# Design review: an antibody Fv against a pilus assembly protein N-terminal domain-containing protein

The target is a pilus assembly protein N-terminal domain-containing protein from Rhodobacterales.

Target sequence: MRYIAHIGLSLCLSLPVGADQVQDNLMIPIIESEGSLVQLEHAASTVFVADPNIASLQVVSNKTVFVLAHMVGKTTLYALDENDDIILQKEIVVHKSLQHLQQQLREQSGS

Starting binder, an antibody Fv with each chain (VH and VL) numbered sequentially: VH: QVQLQQSGPELVRPGVSVKISCKGSGYTFTDHNIHWVKQSHAESLEWIGVINTDKGKPNYNQKFKDKATMTVDISSSTAYLELARLTSEDSAIYYCARRAPNSLPFAYWGQGTLVTVSS VL: DIVMTQTPKFLLVSAGDKVTITCKASQSINNLLTWYQQKPGQSPKLLIYYASKRHTGVPDRFTGSGYGTDFTFTISTVQAEDLAVYFCQQVSKRPRTFGGGTKVEIK

Every structure and every verdict on binding below comes from computation, not from experiment, so whether any of these designs really binds is unknown.

## Round 1: VL Lys53 to Arg

The starting design was the first incumbent. This swap replaced Lys53 in CDR-L2, which made only slight contact with the target's Ala50, a loop residue.

Where Lys53 became Arg, the binder's predicted affinity was preserved, and the incumbent stayed as it was. Arg53 made the same slight contact with Ala50. One positive side chain had replaced another at the margin of the interface, which probably explains why so little changed.

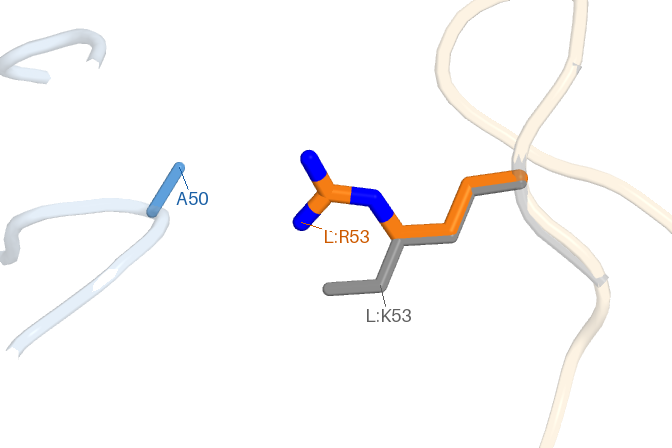
Close-up of VL Lys53 to Arg, with the old side chain in gray, the new one in orange and the target's Ala50 in blue. Dashes in these pictures mark polar contacts in a single prediction; the text follows the consensus of the predictions, so the two can differ.

## Round 2: VL Arg94 to Phe

Arg94 sits in CDR-L3. In the incumbent it lay against the target's Asp85 and formed a salt bridge with it.

With Phe94 in place, the binder's affinity for the target was predicted to rise, and the swap was carried forward. Phe94 lay across Asn83, Asp84 and Asp85. Elsewhere, the backbone of VH Lys57 gained a hydrogen bond to Asn83, while VL Asn31 lost its hydrogen bond to Gln89 and VL Leu32 lost its contacts with Ile86 and Gln89. Broader packing by the aromatic ring may have outweighed the lost salt bridge.

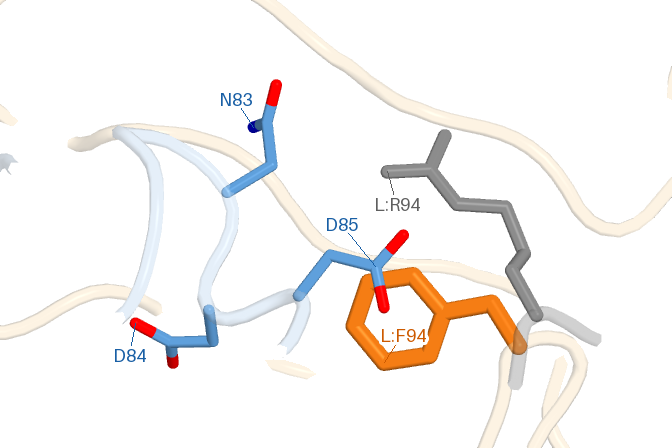
Close-up of VL Arg94 to Phe beside the target's Asn83, Asp84 and Asp85.

## Round 3: VH Arg99 to Ala

Arg99 in CDR-H3 packed against the target's Asp84 and held it in a salt bridge. This swap cut the side chain back to a methyl group.

The computed result was a loss of binding, so the incumbent kept Arg99. Ala99 had no steady contact with the target. The likely reason is the loss of a positive charge facing an acidic residue.

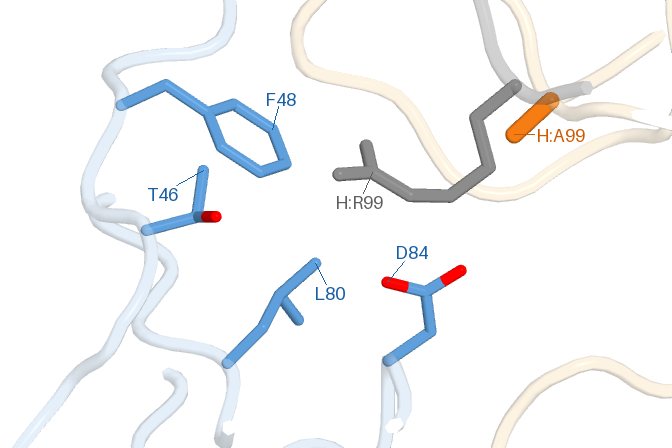
Close-up of VH Arg99 to Ala, with the target's Thr46, Phe48, Leu80 and Asp84 drawn.

## Round 4: VL Tyr50 to Phe

Tyr50 in CDR-L2 packed on the target's Ala50 and Tyr78. The swap removed its hydroxyl and kept the aromatic ring.

Tyr50 to Phe appeared, in the predictions, to have no effect on binding to the target, and the incumbent was unchanged. Phe50 packed on the same two residues. The ring probably does the work here, with the hydroxyl adding little.

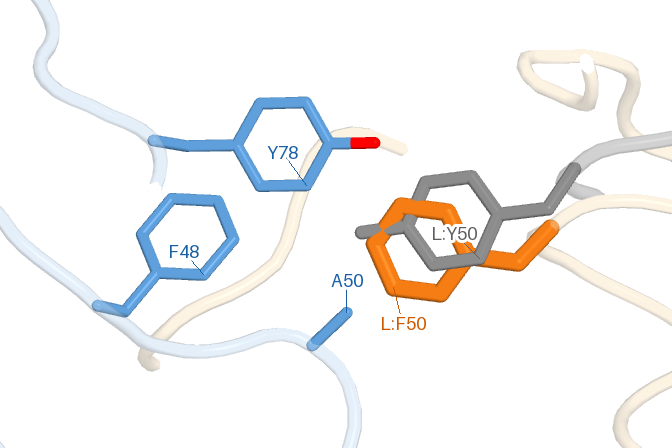
Close-up of VL Tyr50 to Phe near the target's Phe48, Ala50 and Tyr78.

## Round 5: VL Ser92 to Gln

Ser92, in CDR-L3 like Phe94, came only lightly near the target's Ile86. The swap put a longer side chain, ending in an amide, in its place.

Where Gln92 was installed, the binder's predicted affinity climbed, and the design carrying both Phe94 and Gln92 became the incumbent. Gln92 formed a hydrogen bond with the target's Gln89. The extra length and the polar end probably allowed a bond that the short serine had not made.

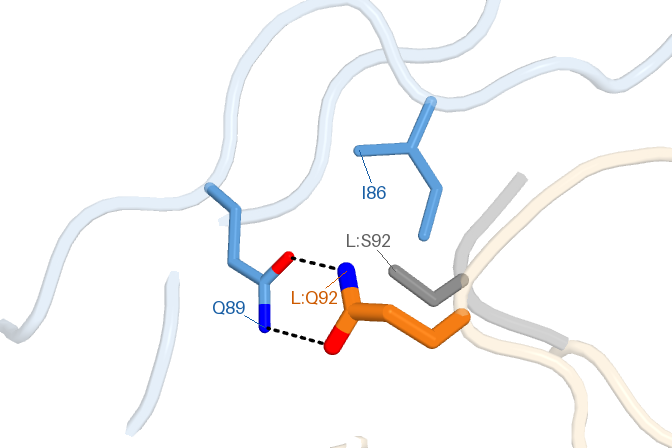
Close-up of VL Ser92 to Gln, with the target's Ile86 and Gln89 drawn.

## Round 6: VH Arg99 to Thr

This round returned to Arg99, still packed on the target's Asp84 and salt-bridged to it. Threonine is shorter and uncharged, but polar.

With Thr99, affinity for the target was predicted to fall, and the incumbent stood. Thr99 made only marginal contact with Asp84, and VH Leu104 lost its packing on Phe48. As with alanine, the missing positive charge is the likely cause; a small polar group did not make up for it.

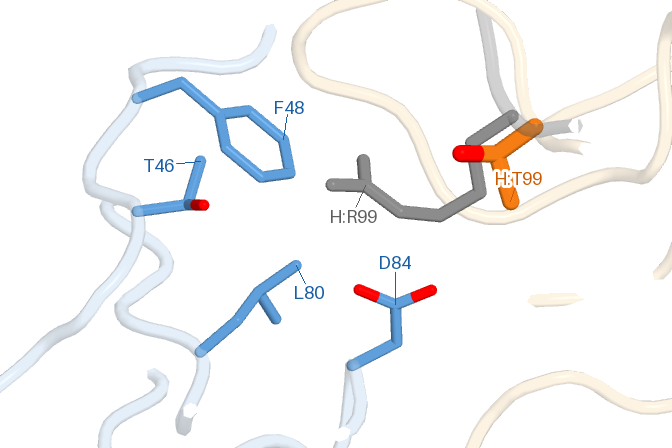
Close-up of VH Arg99 to Thr, showing the target's Thr46, Phe48, Leu80 and Asp84.

## Round 7: VL Leu32 to Asn

Leu32 in CDR-L1 packed on the target's Tyr78, a strand residue. The swap exchanged a greasy side chain for a polar one.

The model called the result a loss of binding, and Leu32 stayed in the incumbent. Asn32 formed hydrogen bonds with Tyr78 and Gln89, and VL Tyr50 gained packing on Tyr78, while VH Lys57 lost its packing on Glu82. The new hydrogen bonds perhaps did not repay the lost hydrophobic contact.

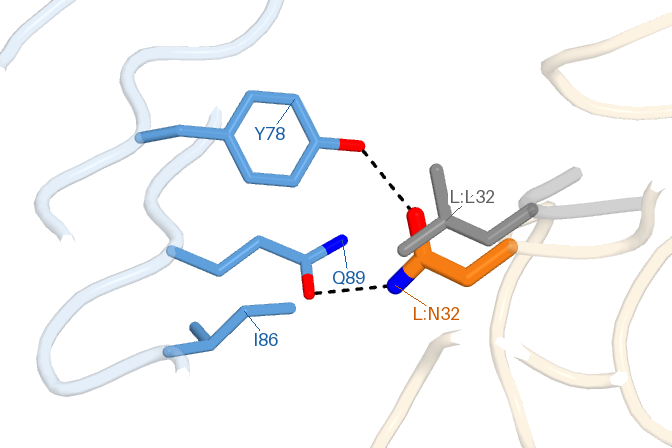
Close-up of VL Leu32 to Asn beside the target's Tyr78, Ile86 and Gln89.

## Round 8: VL Leu32 to Phe

The same leucine, packed on the target's Tyr78, was next exchanged for a larger, aromatic hydrophobic residue.

Leu32 to Phe appeared to impair predicted binding to the target severely, and it was not carried forward. Phe32 packed on both Tyr78 and Gln89, but VL Gln92 lost its hydrogen bond to Gln89. The bulkier ring may have disturbed that bond, though the contacts do not fully explain so large a drop.

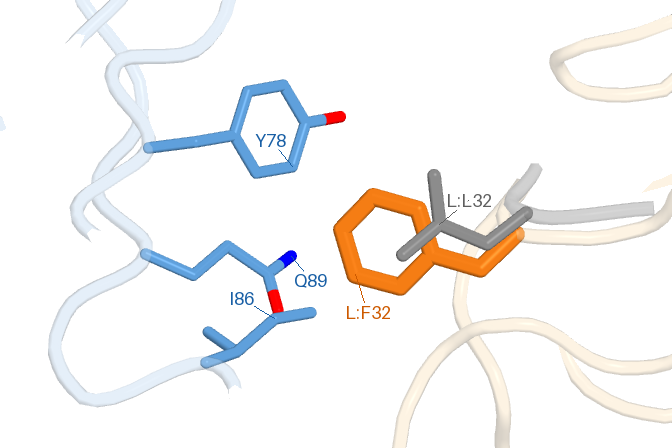
Close-up of VL Leu32 to Phe, with the target's Tyr78, Ile86 and Gln89 drawn.

## Round 9: VH Asn33 to Val

Asn33 in CDR-H1 hydrogen-bonded to the backbone of the target's Glu82 and to Asp84, and also packed on Asp84. Valine is similar in size but nonpolar.

Where Val33 was modelled, predicted affinity slipped, and the incumbent kept Asn33. Val33 packed on Asn83 and Asp84 but made neither hydrogen bond. VH Asn52 gained packing on Glu82, and VL Tyr50 on Tyr78. Losing polar contacts against a polar, acidic loop is the likely cost.

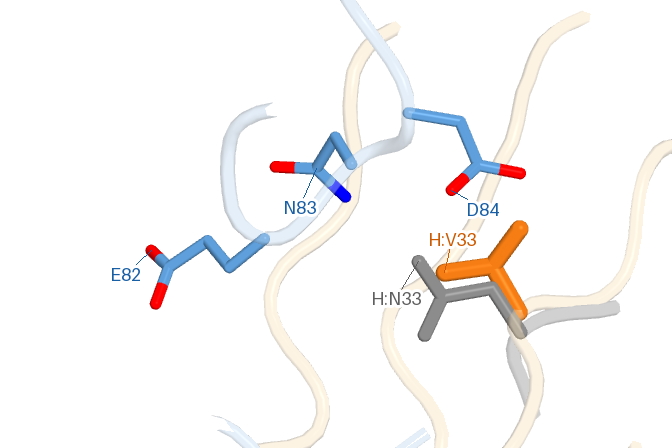
Close-up of VH Asn33 to Val near the target's Glu82, Asn83 and Asp84.

## Round 10: VH Asn59 to Asp

Asn59 in CDR-H2 packed on the target's Asn83. The swap added a negative charge with little change in size.

With Asp59, affinity for the target was predicted to hold steady, and the incumbent did not change. Asp59 still packed on Asn83, although VH Lys57 lost its packing on Glu82. The retained contact with an uncharged neighbor may be why the new charge did no evident harm.

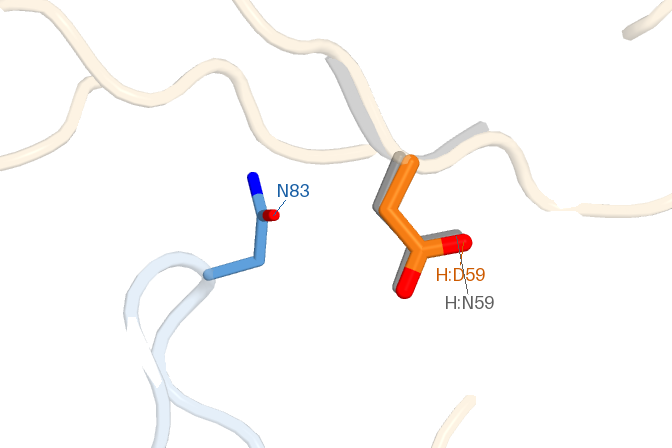
Close-up of VH Asn59 to Asp, with the target's Asn83 drawn.

## Round 11: VL Lys53 to Val

Lys53 in CDR-L2 made slight contact with the target's Ala50 and Asp51. Valine is shorter and has no charge.

The prediction was no change in binding, and Lys53 remained in the incumbent. Val53 had no steady contact with the target. Since this position gave so little to begin with, there was probably little to lose.

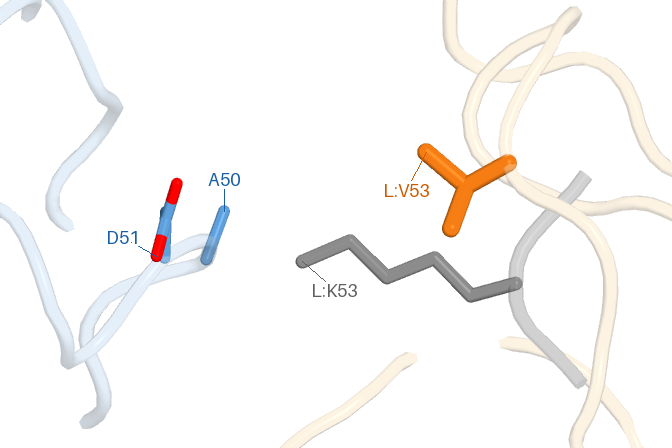
Close-up of VL Lys53 to Val beside the target's Ala50 and Asp51.

## Round 12: VH Ser103 to Phe

Ser103 in CDR-H3 just reached the target's Phe48. The swap introduced a large aromatic side chain.

Ser103 to Phe appeared, by prediction, to impair binding to the target, and the incumbent kept serine. Phe103 touched Phe48 no more firmly than serine had, and VL Tyr50 lost its packing on Ala50. The added bulk seems to have bought no useful contact, but the contacts give no clear cause for the decline.

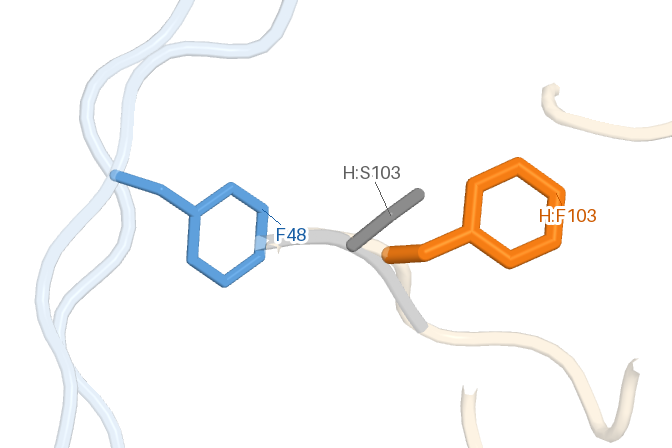
Close-up of VH Ser103 to Phe, showing the target's Phe48.

## Round 13: VL Phe94 to His

Phe94, carried since round 2, packed on the target's Asn83, Asp84 and Asp85. Histidine is also aromatic, but more polar.

Where His94 was tried, predicted affinity was preserved, and Phe94 stayed in the incumbent. His94 packed on Asp84 and Asp85 but not on Asn83. VH His35 gained packing on Asp84, and VH Asn52 on Glu82. An aromatic ring, rather than phenylalanine specifically, may be what suits this spot.

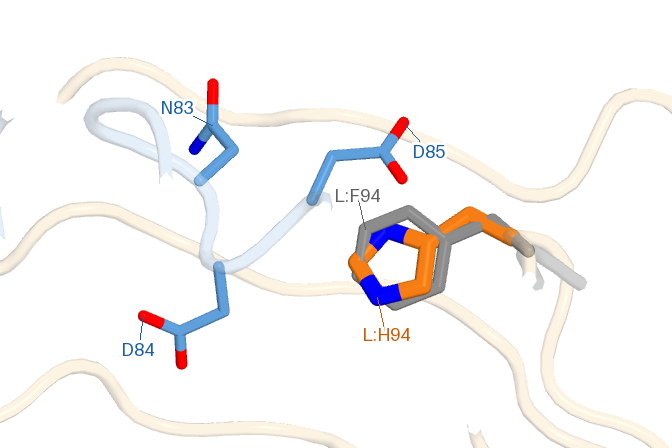
Close-up of VL Phe94 to His, with the target's Asn83, Asp84 and Asp85 drawn.

## Round 14: VL Leu32 to Arg

Leu32, still packed on the target's Tyr78, was exchanged here for a long, positively charged side chain.

With Arg32, affinity was predicted to fall, so Leu32 remained. Arg32 packed on Tyr78 and hydrogen-bonded to Tyr78 and Gln89. VH Asn52 gained packing on Glu82, but VL Gln92 lost its hydrogen bond to Gln89. The larger, charged side chain perhaps displaced that bond without adding enough in return.

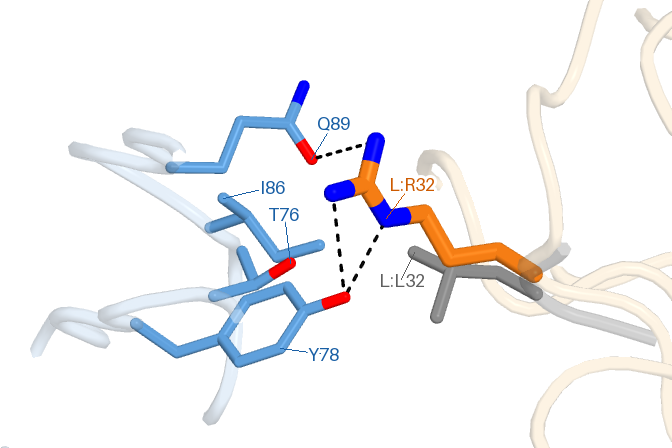
Close-up of VL Leu32 to Arg near the target's Thr76, Tyr78, Ile86 and Gln89.

## Round 15: VL Tyr50 to Lys

Tyr50 in CDR-L2 packed on the target's Ala50. The swap replaced its aromatic ring with a flexible, charged chain.

The computed outcome was a loss of binding, and the incumbent kept Tyr50. Lys50 hydrogen-bonded to the backbone of Ala50 but no longer packed on it. Loss of the ring is the likely reason, since phenylalanine had been tolerated here.

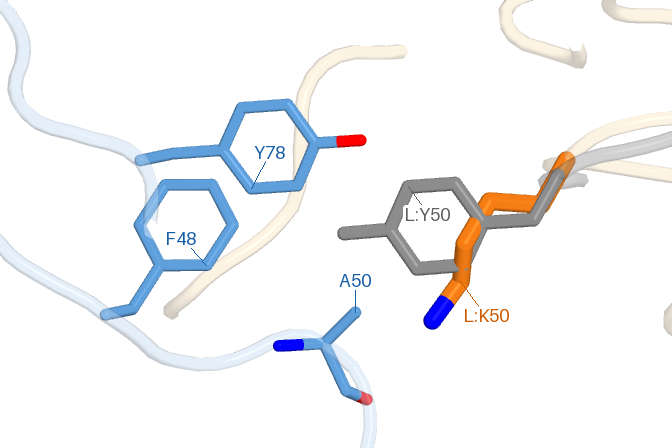
Close-up of VL Tyr50 to Lys, with the target's Phe48, Ala50 and Tyr78 drawn.

## Round 16: VL Gln92 to Ala

Gln92, carried since round 5, hydrogen-bonded to the target's Gln89. Alanine removed the amide.

Gln92 to Ala appeared to impair predicted binding to the target, and Gln92 was retained. Ala92 came only lightly near Ile86. The missing hydrogen bond is the simplest explanation.

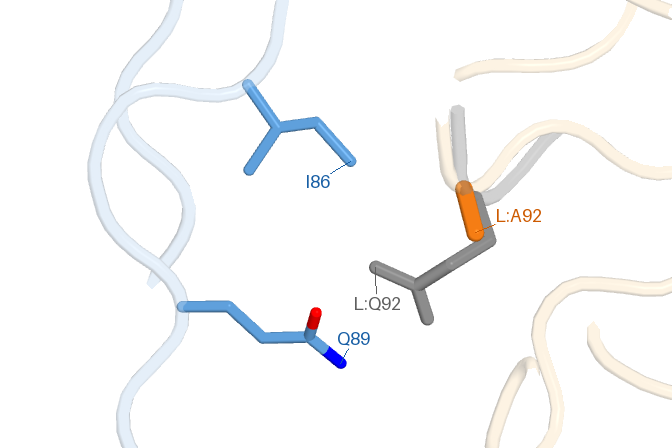
Close-up of VL Gln92 to Ala beside the target's Ile86 and Gln89.

## Round 17: VH His35 to Asn

His35 in CDR-H1 hydrogen-bonded to the target's Asp84. Asparagine is smaller but still polar.

Where Asn35 was modelled, predicted affinity was preserved, and the incumbent stood. Asn35 had no steady contact with the target, and VH Leu104 lost its packing on Ile86. Asp84 was probably still well held by VH Arg99 and Asn33.

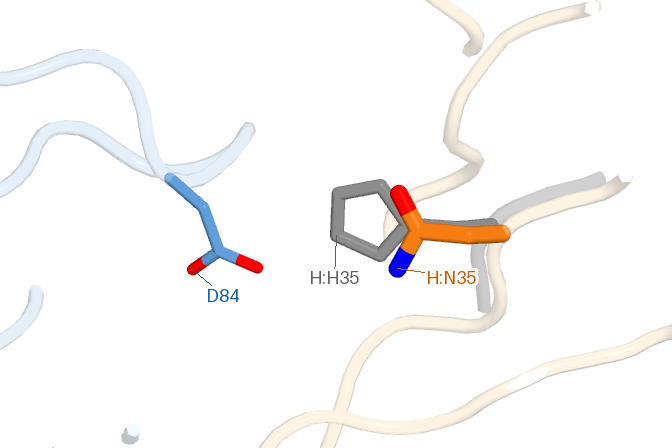
Close-up of VH His35 to Asn, showing the target's Asp84.

## The final design

The overall best was the incumbent from round 5, which carries VL Arg94 to Phe and VL Ser92 to Gln. Its binding was predicted to be far better than the starting design's.

Final binder, VH and VL: VH: QVQLQQSGPELVRPGVSVKISCKGSGYTFTDHNIHWVKQSHAESLEWIGVINTDKGKPNYNQKFKDKATMTVDISSSTAYLELARLTSEDSAIYYCARRAPNSLPFAYWGQGTLVTVSS VL: DIVMTQTPKFLLVSAGDKVTITCKASQSINNLLTWYQQKPGQSPKLLIYYASKRHTGVPDRFTGSGYGTDFTFTISTVQAEDLAVYFCQQVQKFPRTFGGGTKVEIK

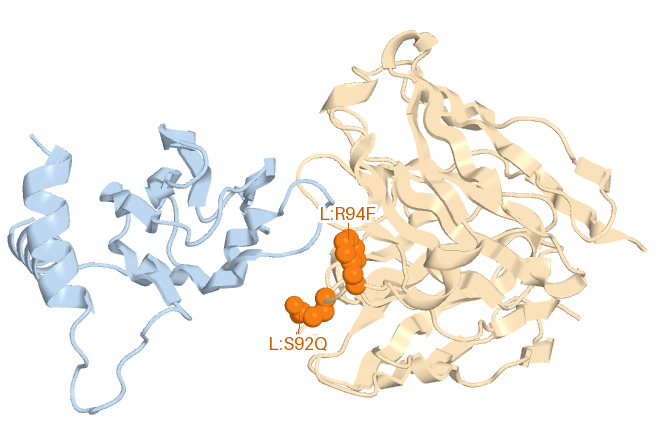
The whole final complex, with the target in pale blue, the binder in pale orange and the side chains that differ from the start as orange spheres.

## What this target wants from a binder

The predictions favor a binder that answers the target's acidic loop, Glu82 to Asp85, with positive charge and hydrogen bonds. VH position 99 wants arginine facing Asp84; alanine and threonine both weakened predicted binding. VH position 33 favors asparagine over valine. VH Lys55 and Lys57 form salt bridges with Glu82 and are worth keeping, though neither was tested.

Positive charge is not the answer everywhere. VL position 94 favors an aromatic side chain over arginine, and VL position 50 needs an aromatic ring, with or without the hydroxyl. VL position 32, against Tyr78, favors leucine: asparagine, arginine and especially phenylalanine did worse. VL position 92 favors glutamine, whose hydrogen bond to Gln89 is worth protecting when neighbors change.

VL position 53 and VH positions 35 and 59 tolerated the swaps tried, so they offer room for other needs. Avoid phenylalanine at VH position 103, and do not assume that a new contact means a gain: several swaps added one and were still predicted to bind less well.